Scientist: The target is a RidA family protein from Roseobacteraceae: MKINLVDAKGVAPSVGPYSHAVTLDDLVFVSGNVGIDSKAQLVSSNVVDQTMQAFLNIRVVLEASGSKISNIVKTTVFLVDMNDYSAVNAAYATAMEGHAPARSCVAVAALPLGAKVEIEVIARKSA

The starting design is a 78-residue minibinder: GVAFATATYDSKTGIYDAKAPDGSTMKLTLDPADRDYDPKSKALRPVKVTDDSGKRYKVVMRGIADNTVRVYLLRKLN

Backbone model:
């Protein structure tokens, strides 16, 4: 079994005890992403902007891991306010371009940097 | 790094003048199949666009003001 740490260019640097992703053979485990720019600042107070930006960040990390959106097998969506579920769900569906992996969506007390949404994914490398 | 861009729509030319936070700019035109898109709509709409060099992209647009939209670049098409 091969474990590799992924450090992706084009997203905020990892400034803590985590990698952008870890690969275990052909499985890709992507760290939770919030809607931040490459300087680790929230792009907007709007949850739709944050969801779309989180997916832009995830796309960069997946590409660096030899993967892509259609290779996602599981997502976990963390919300600080479940009233955002409908808006986040619409942004999620748009960003996923019709791909529908297994999913959990849960409410949490808080997220890093005051984010309203965080998304983590598990994917497989592209064939 | 890449954050979403913001674009201004000119109804006379049909051009979306997109500016990314890093200062880069692109002039985008909707592909014919997507020209029914309403830039005032607050809903997310996936559209295909072409820049002035002939490069094509799939993006998502969302109106945020009268002639202003967010542009989220999903992927290149060519």
């Amino acid at each position: 079994m091969k474990i590799n740490l992924v450090d992706a260019k084009g997203v905020a640097p990892s400034v803590g005890p985590y990698s952008h992703a870890v690969t275990l053979d052909d499985l890709v485990f992507v760290s939770g992403n919030v809607g931040i720019d490459s300087k680790a600042q929230l792009v907007s107070s709007n949850v739709v902007d944050q969801t779309m930006q989180a997916f832009l960040n995830i796309r960069v990390v997946l590409e660096a891991s030899g993967s892509k959106i259609s290779n996602i097998v599981k997502t976990t969506v963390f919300l600080v306010d479940m009233n955002d579920y409908s808006a986040v769900n619409a942004a999620y569906a748009t960003a996923m371009e019709g791909h529908a992996p297994a999913r959990s969506c849960v409410a949490v007390a808080a997220l890093p940097l005051g984010a309203k949404v965080e998304i983590e994914v598990i994917a497989r490398k592209s064939a | 790094g890449v954050a979403f861009a913001t674009a201004t729509y000119d109804s006379k030319t049909g051009i979306y003048d997109a500016k990314a936070p890093d200062g880069s700019t692109m002039k985008l035109t909707l592909d014919p199949a997507d020209r029914d898109y309403d830039p005032k709509s607050k809903a997310l709409r996936p559209v295909k666009v072409t820049d002035d060099s002939g490069k094509r992209y799939k993006v998502v647009m969302r109106g945020i003001a009268d002639n202003t939209v967010r542009v989220y670049l999903l992927r290149k098409l060519n």

Where do they meet?

Colleague: Mostly on a helical surface of the target, where Val48, Met52, Ala91 and Thr94 form a largely nonpolar patch, with the charged Asp49, Arg59 and Glu97 nearby. Every structure and outcome here is a computed prediction, with no measurement behind it. Each design is compared with the template, the best design so far.

Scientist: Say we put alanine in place of the binder's Leu44 and glutamate in place of Leu74. Gain, loss, or no real change in binding?

Colleague: A large predicted loss. In the template, Leu44 rests on that nonpolar patch, while Leu74 lies against the target's Arg59 and Glu97. The new design has no reliable placement on the target. Alanine would cover less of the patch and glutamate would bring a negative charge near Glu97, so either could contribute.

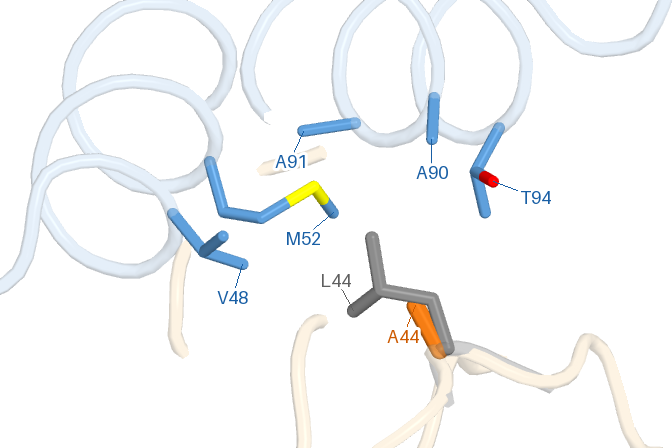
Alanine in place of Leu44, overlaid on the template's pose near target Val48, Met52 and Thr94, with the old side chain gray, the new one orange and target residues blue. In every panel, a dashed line is a polar contact in that particular model; the description keeps to bonds found in a majority of the models.

Scientist: In which direction does glutamate in place of Gly1 push binding?

Colleague: Downward, in the prediction. Gly1 only grazes the target's Gly10, and glutamate finds no lasting partner. Elsewhere, binder Tyr72 gains packing against target Asp49, but binder Leu44 loses touch with target Met52, so the cost may be indirect.

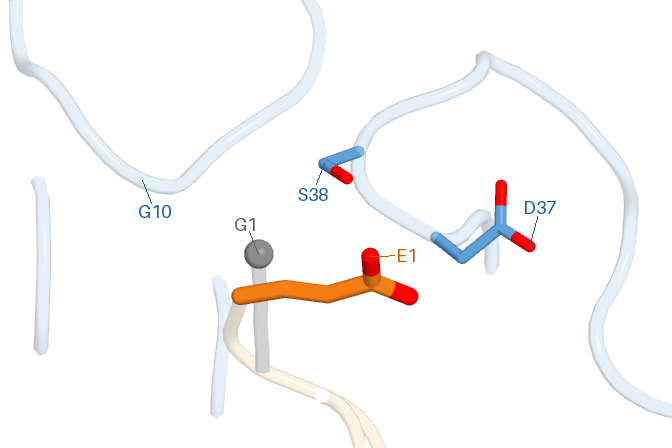
Glutamate in place of Gly1, with target Gly10, Asp37 and Ser38.

Scientist: Does lysine in place of Pro46 improve binding, or is it a liability?

Colleague: It's predicted to be a serious liability. Both residues pack against target Thr94 from the binder's fourth strand. However, the backbone hydrogen bond between binder Phe4 and target Gln53 disappears, and binder Arg75 approaches the similarly positive target Arg59. Proline's rigidity may help hold the binding face in position.

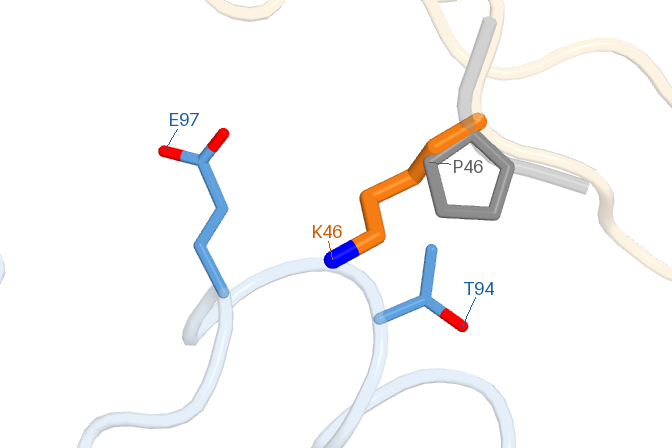
Lysine in place of Pro46, with target Thr94 and Glu97.

Scientist: Tell me whether aspartate in place of Gly1, with methionine in place of Leu44, affects binding.

Colleague: It seems to: predicted binding weakens sharply. Aspartate gains a hydrogen bond to target Ser38. Methionine keeps target Val48, Met52 and Ala91 but gives up Thr94, and the bond from binder Phe4 to target Gln53 is lost again. The two changes can't be separated, but the new hydrogen bond evidently doesn't compensate.

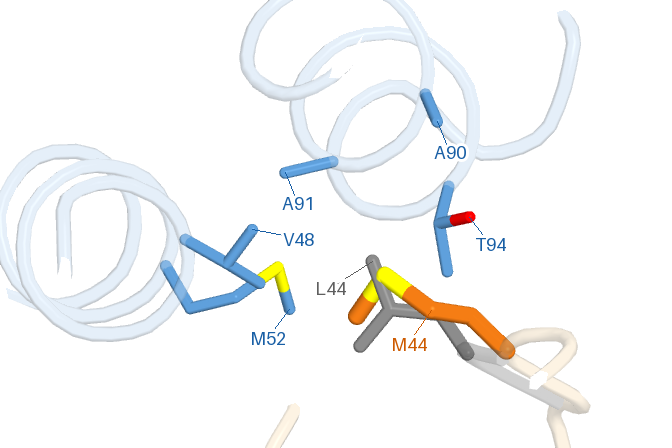
Methionine in place of Leu44, with target Val48, Met52, Ala91 and Thr94.

Scientist: Say we engineer in only glutamate in place of Leu74. Gain, loss, or no real change?

Colleague: A large computed loss. Leucine, on the sixth strand, packs against target Arg59 and Glu97 and makes a backbone hydrogen bond to Arg59. With glutamate, no dependable complex emerges. It could in principle pair with Arg59, but repulsion from Glu97 and the loss of nonpolar packing probably count for more.

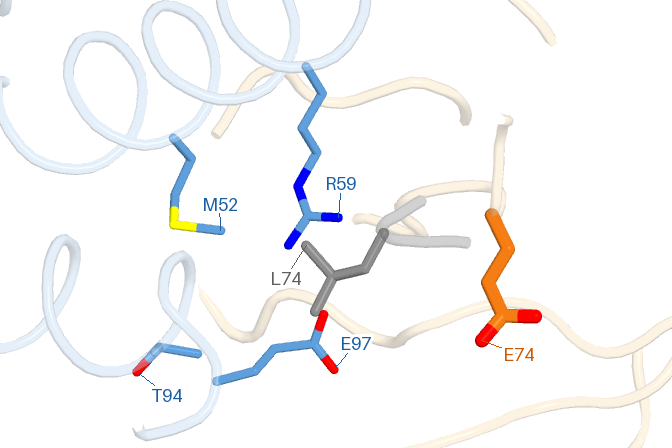
Glutamate in place of Leu74, overlaid on the template's pose near target Met52, Arg59 and Glu97.

Scientist: Which way does binding go with tryptophan in place of Leu44, asparagine in place of Lys58 and methionine in place of Tyr72?

Colleague: Steeply downward, by prediction, and the binder's position becomes uncertain. Lys58 normally forms a salt bridge with target Glu97, while Tyr72 hydrogen-bonds to target Asp49 and leans on Met52. Asparagine lacks the charge, methionine lacks the hydroxyl, and tryptophan may crowd the nonpolar patch. No single change can take the blame.

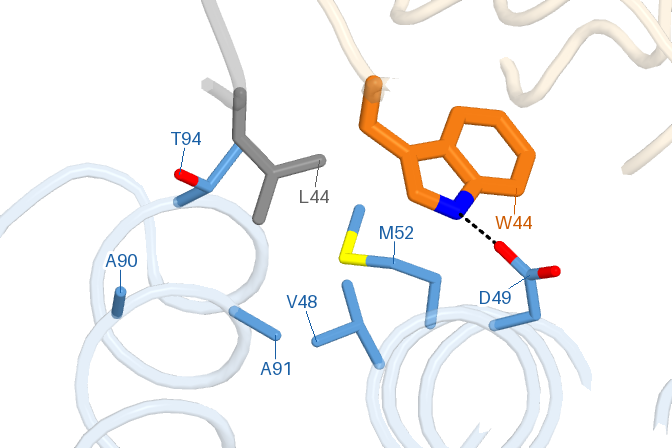
Tryptophan in place of Leu44, with target Val48, Met52, Ala91 and Thr94.

Scientist: Does arginine in place of Pro21 improve binding, or is it a liability?

Colleague: It improves predicted binding. Proline in this loop has no stable contact with the target. Arginine reaches across to pack against target Asp37 and Val43, forming a salt bridge with the first and a hydrogen bond to the backbone of the second. Its length and charged tip seem to add an anchor, even though binder Arg75 moves near target Arg59. This design becomes the template.

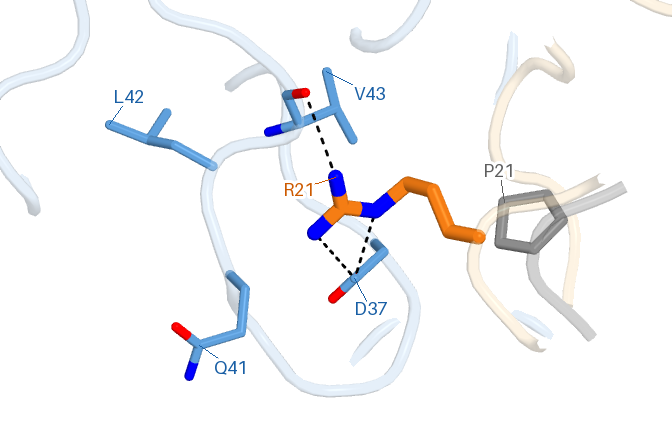
Arginine in place of Pro21, with target Asp37, Gln41, Leu42 and Val43.

Scientist: Tell me whether methionine in place of both Phe4 and Leu74 affects binding.

Colleague: It seems to: modelled binding improves, and both changes are carried forward. On the first strand, Met4 keeps phenylalanine's contacts with target Val43, Asp49 and Gln53, dropping Ser44. Met74 stays against target Arg59 but trades Glu97 for the nonpolar Met52 and Ala95. Binder Arg62 also gains a hydrogen bond to target Asn46. Flexible side chains may settle in more easily, though this design alone can't say which matters.

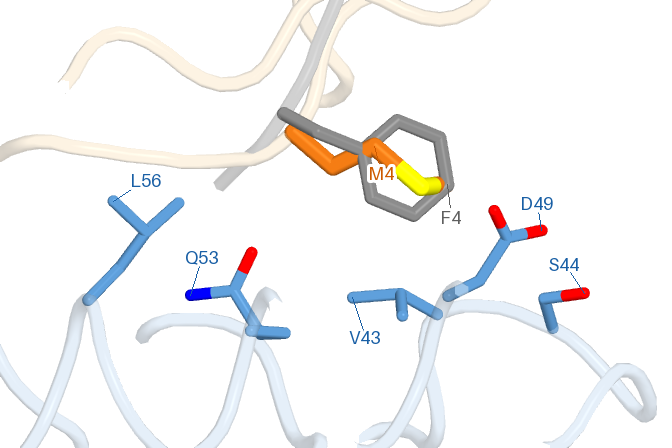
Methionine in place of Phe4, with target Val43, Ser44, Asp49 and Gln53.

Scientist: Say we put leucine back in place of Met74. Gain, loss, or no real change?

Colleague: No real change is predicted. Leucine leaves target Met52 and Ala95 and resumes its contacts with Arg59 and Glu97, while binder Arg62 loses its bond to target Asn46. Either nonpolar residue appears to serve, which suggests that Met4 supplies most of the previous gain. The template keeps Met74.

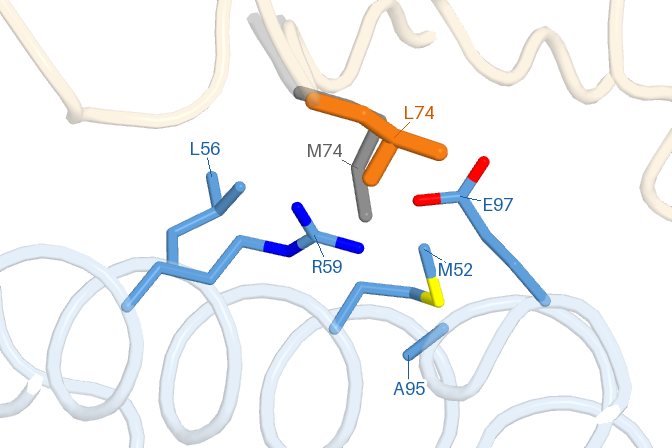
Leucine in place of Met74, with target Met52, Arg59, Ala95 and Glu97.

Scientist: In which direction does glutamate in place of both Gly1 and Tyr72 push binding?

Colleague: Far downward in the prediction, with no trustworthy docking arrangement. Tyr72 packs against target Asp49 and Met52 and hydrogen-bonds to Asp49. Glutamate would remove the ring and set one acid against another. That is a plausible cause, but glutamate at position 1 is already unfavorable by itself.

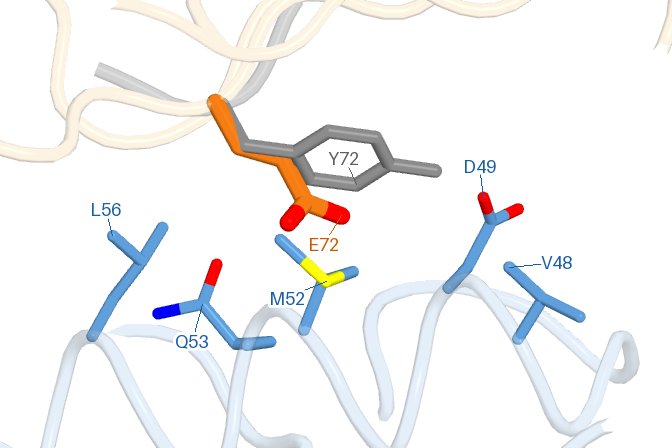
Glutamate in place of Tyr72, overlaid on the template's pose near target Asp49, Met52 and Gln53.

Scientist: Take methionine in place of Arg21, glutamine in place of Lys58 and glutamate in place of Arg62. Does that improve binding, or is it a liability?

Colleague: It's a major liability as computed. The original residues form salt bridges with target Asp37, Glu97 and Asp49, respectively. None of the replacements can do that, and Glu62 might repel Asp49. The binder finds no convincing position, perhaps because its charges no longer complement the target's, though each change's share is unknown.

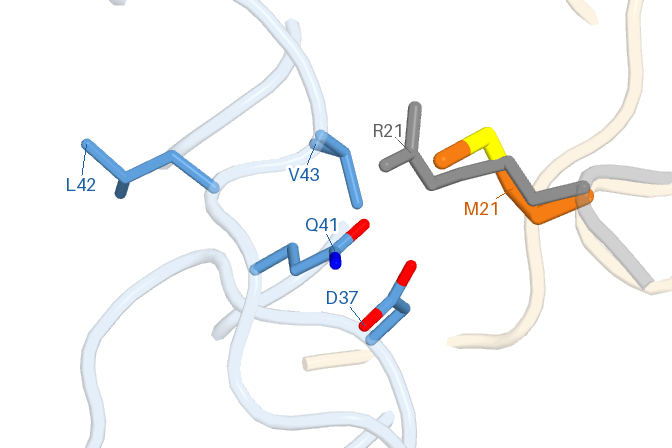
Methionine in place of Arg21, overlaid on the template's pose near target Asp37 and Val43.

Scientist: Tell me whether binding responds to glutamine in place of Met4, tyrosine in place of Arg21 and leucine in place of Met74.

Colleague: It seems to: expected binding is much weaker. Gln4 hydrogen-bonds to target Gln53 and the Asp49 backbone, but lacks methionine's packing against Val43 and Asp49. Tyr21 keeps none of arginine's hold on target Asp37 and Val43, and binder Leu44 slips off target Met52. Since Leu74 alone is neutral, suspicion falls on positions 4 and 21.

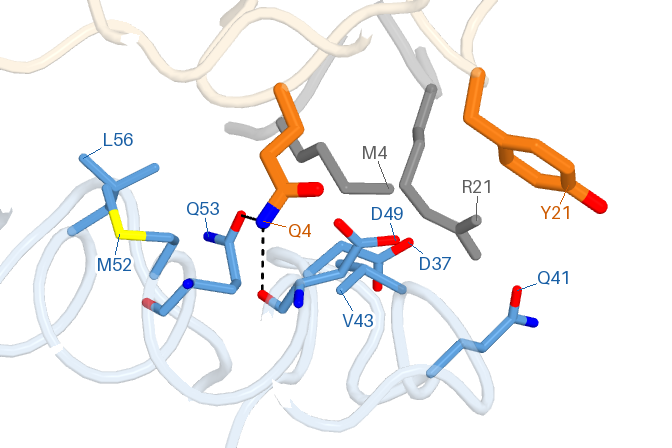
Glutamine in place of Met4 and tyrosine in place of Arg21, with target Asp37, Val43, Asp49 and Gln53.

Scientist: Say we engineer in tyrosine in place of Leu44. Gain, loss, or no real change?

Colleague: A large predicted loss. Tyrosine retains all of leucine's partners and adds target Ala90, while binder Arg62 loses its bond to target Asn46. That bond also disappears in the neutral Leu74 design, so the contacts don't explain the drop. Possibly the patch fits leucine's shape better than a large ring with a polar tip.

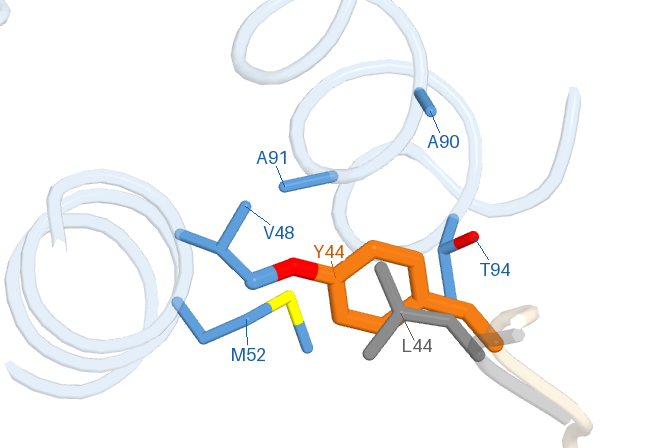
Tyrosine in place of Leu44, with target Val48, Met52, Ala90, Ala91 and Thr94.

Scientist: In which direction do lysine in place of Leu44 and asparagine in place of Arg62 push binding?

Colleague: Strongly downward as modelled, leaving no credible bound arrangement. Lysine would put a charge on the nonpolar patch. Asparagine is short and neutral, whereas Arg62 reaches target Asn46 and Val48 and pairs with Asp49. Either change, or both, could be responsible.

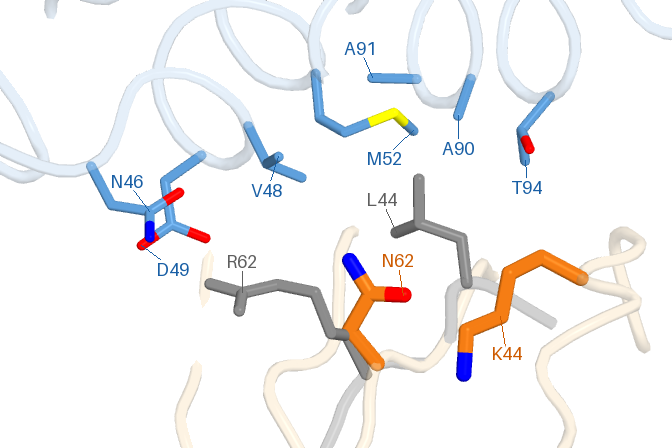
Lysine in place of Leu44 and asparagine in place of Arg62, with target Asn46, Val48, Asp49 and Met52.

Scientist: Consider methionine in place of Val2, glycine in place of Ala3 and glutamate in place of Arg75. Improvement or liability?

Colleague: A predicted improvement, and this becomes the template. Met2 loses valine's packing against target Leu56, and Gly3, like alanine, only brushes Gln53 and Leu56. Glu75 removes a positive charge near target Arg59 but turns a salt bridge with Glu97 into a meeting of like charges. Binder Met74 gains target Leu56, while binder Lys58 nears Arg59. These mixed contacts don't account for the gain, and no single change earns the credit.

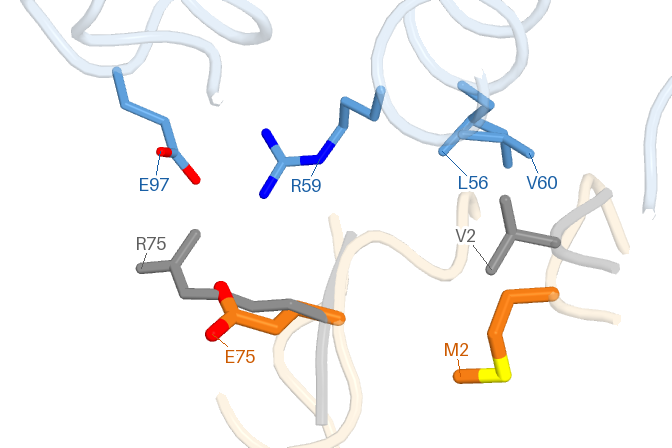
Glutamate in place of Arg75 and methionine in place of Val2, with target Leu56, Arg59 and Glu97.

Scientist: Tell me whether tryptophan in place of Tyr72 affects binding.

Colleague: It seems to: computed binding weakens. Tryptophan still packs against target Asp49 and Met52 and also reaches Leu56, but the hydrogen bond to Asp49 is gone. Tyrosine's hydroxyl appears to be worth more here than a larger ring.

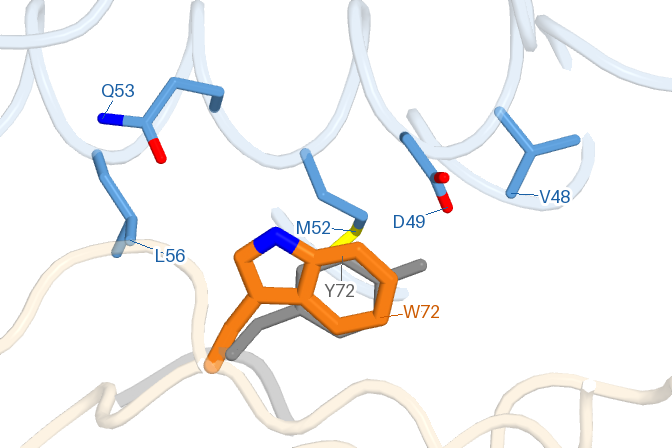
Tryptophan in place of Tyr72, with target Asp49, Met52 and Leu56.

Scientist: Which design is best overall?

Colleague: The one carrying Met2, Gly3, Met4, Arg21, Met74 and Glu75. It is predicted to bind far better than the start, with a confidently modelled interface: GMGMATATYDSKTGIYDAKARDGSTMKLTLDPADRDYDPKSKALRPVKVTDDSGKRYKVVMRGIADNTVRVYLMEKLN

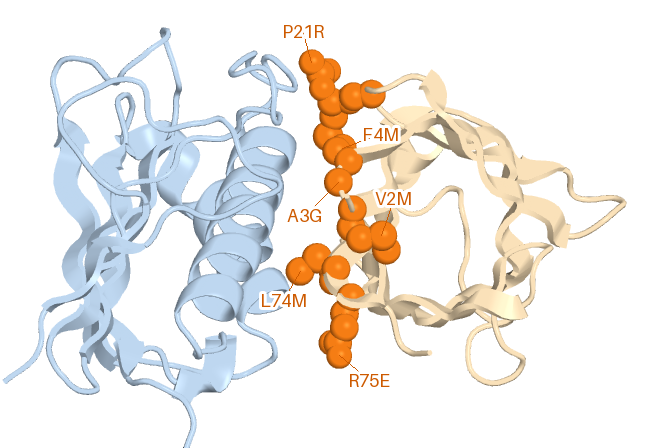
The whole final complex, with the target pale blue, the binder pale orange and side chains that differ from the start as orange spheres.

Scientist: So what does this target want from a binder?

Colleague: The predictions favor a nonpolar center, with binder Leu44 on the patch around target Met52, supported by binder Pro46 and Val60. They favor methionine at position 4 against target Val43, and methionine or leucine at 74. Around these, they favor long, positive side chains facing the target's acids: Arg21 to Asp37, Lys58 to Glu97, and Arg62 and Arg70 to Asp49, which also takes a hydrogen bond from binder Tyr72. The case for Val60 and Arg70 rests on contacts alone, and Lys58 and Arg62 change only alongside other residues.

They argue against glutamate at binder positions 1 and 74, lysine at 46, and replacing Leu44 or Tyr72, even with a larger ring that touches more of the target.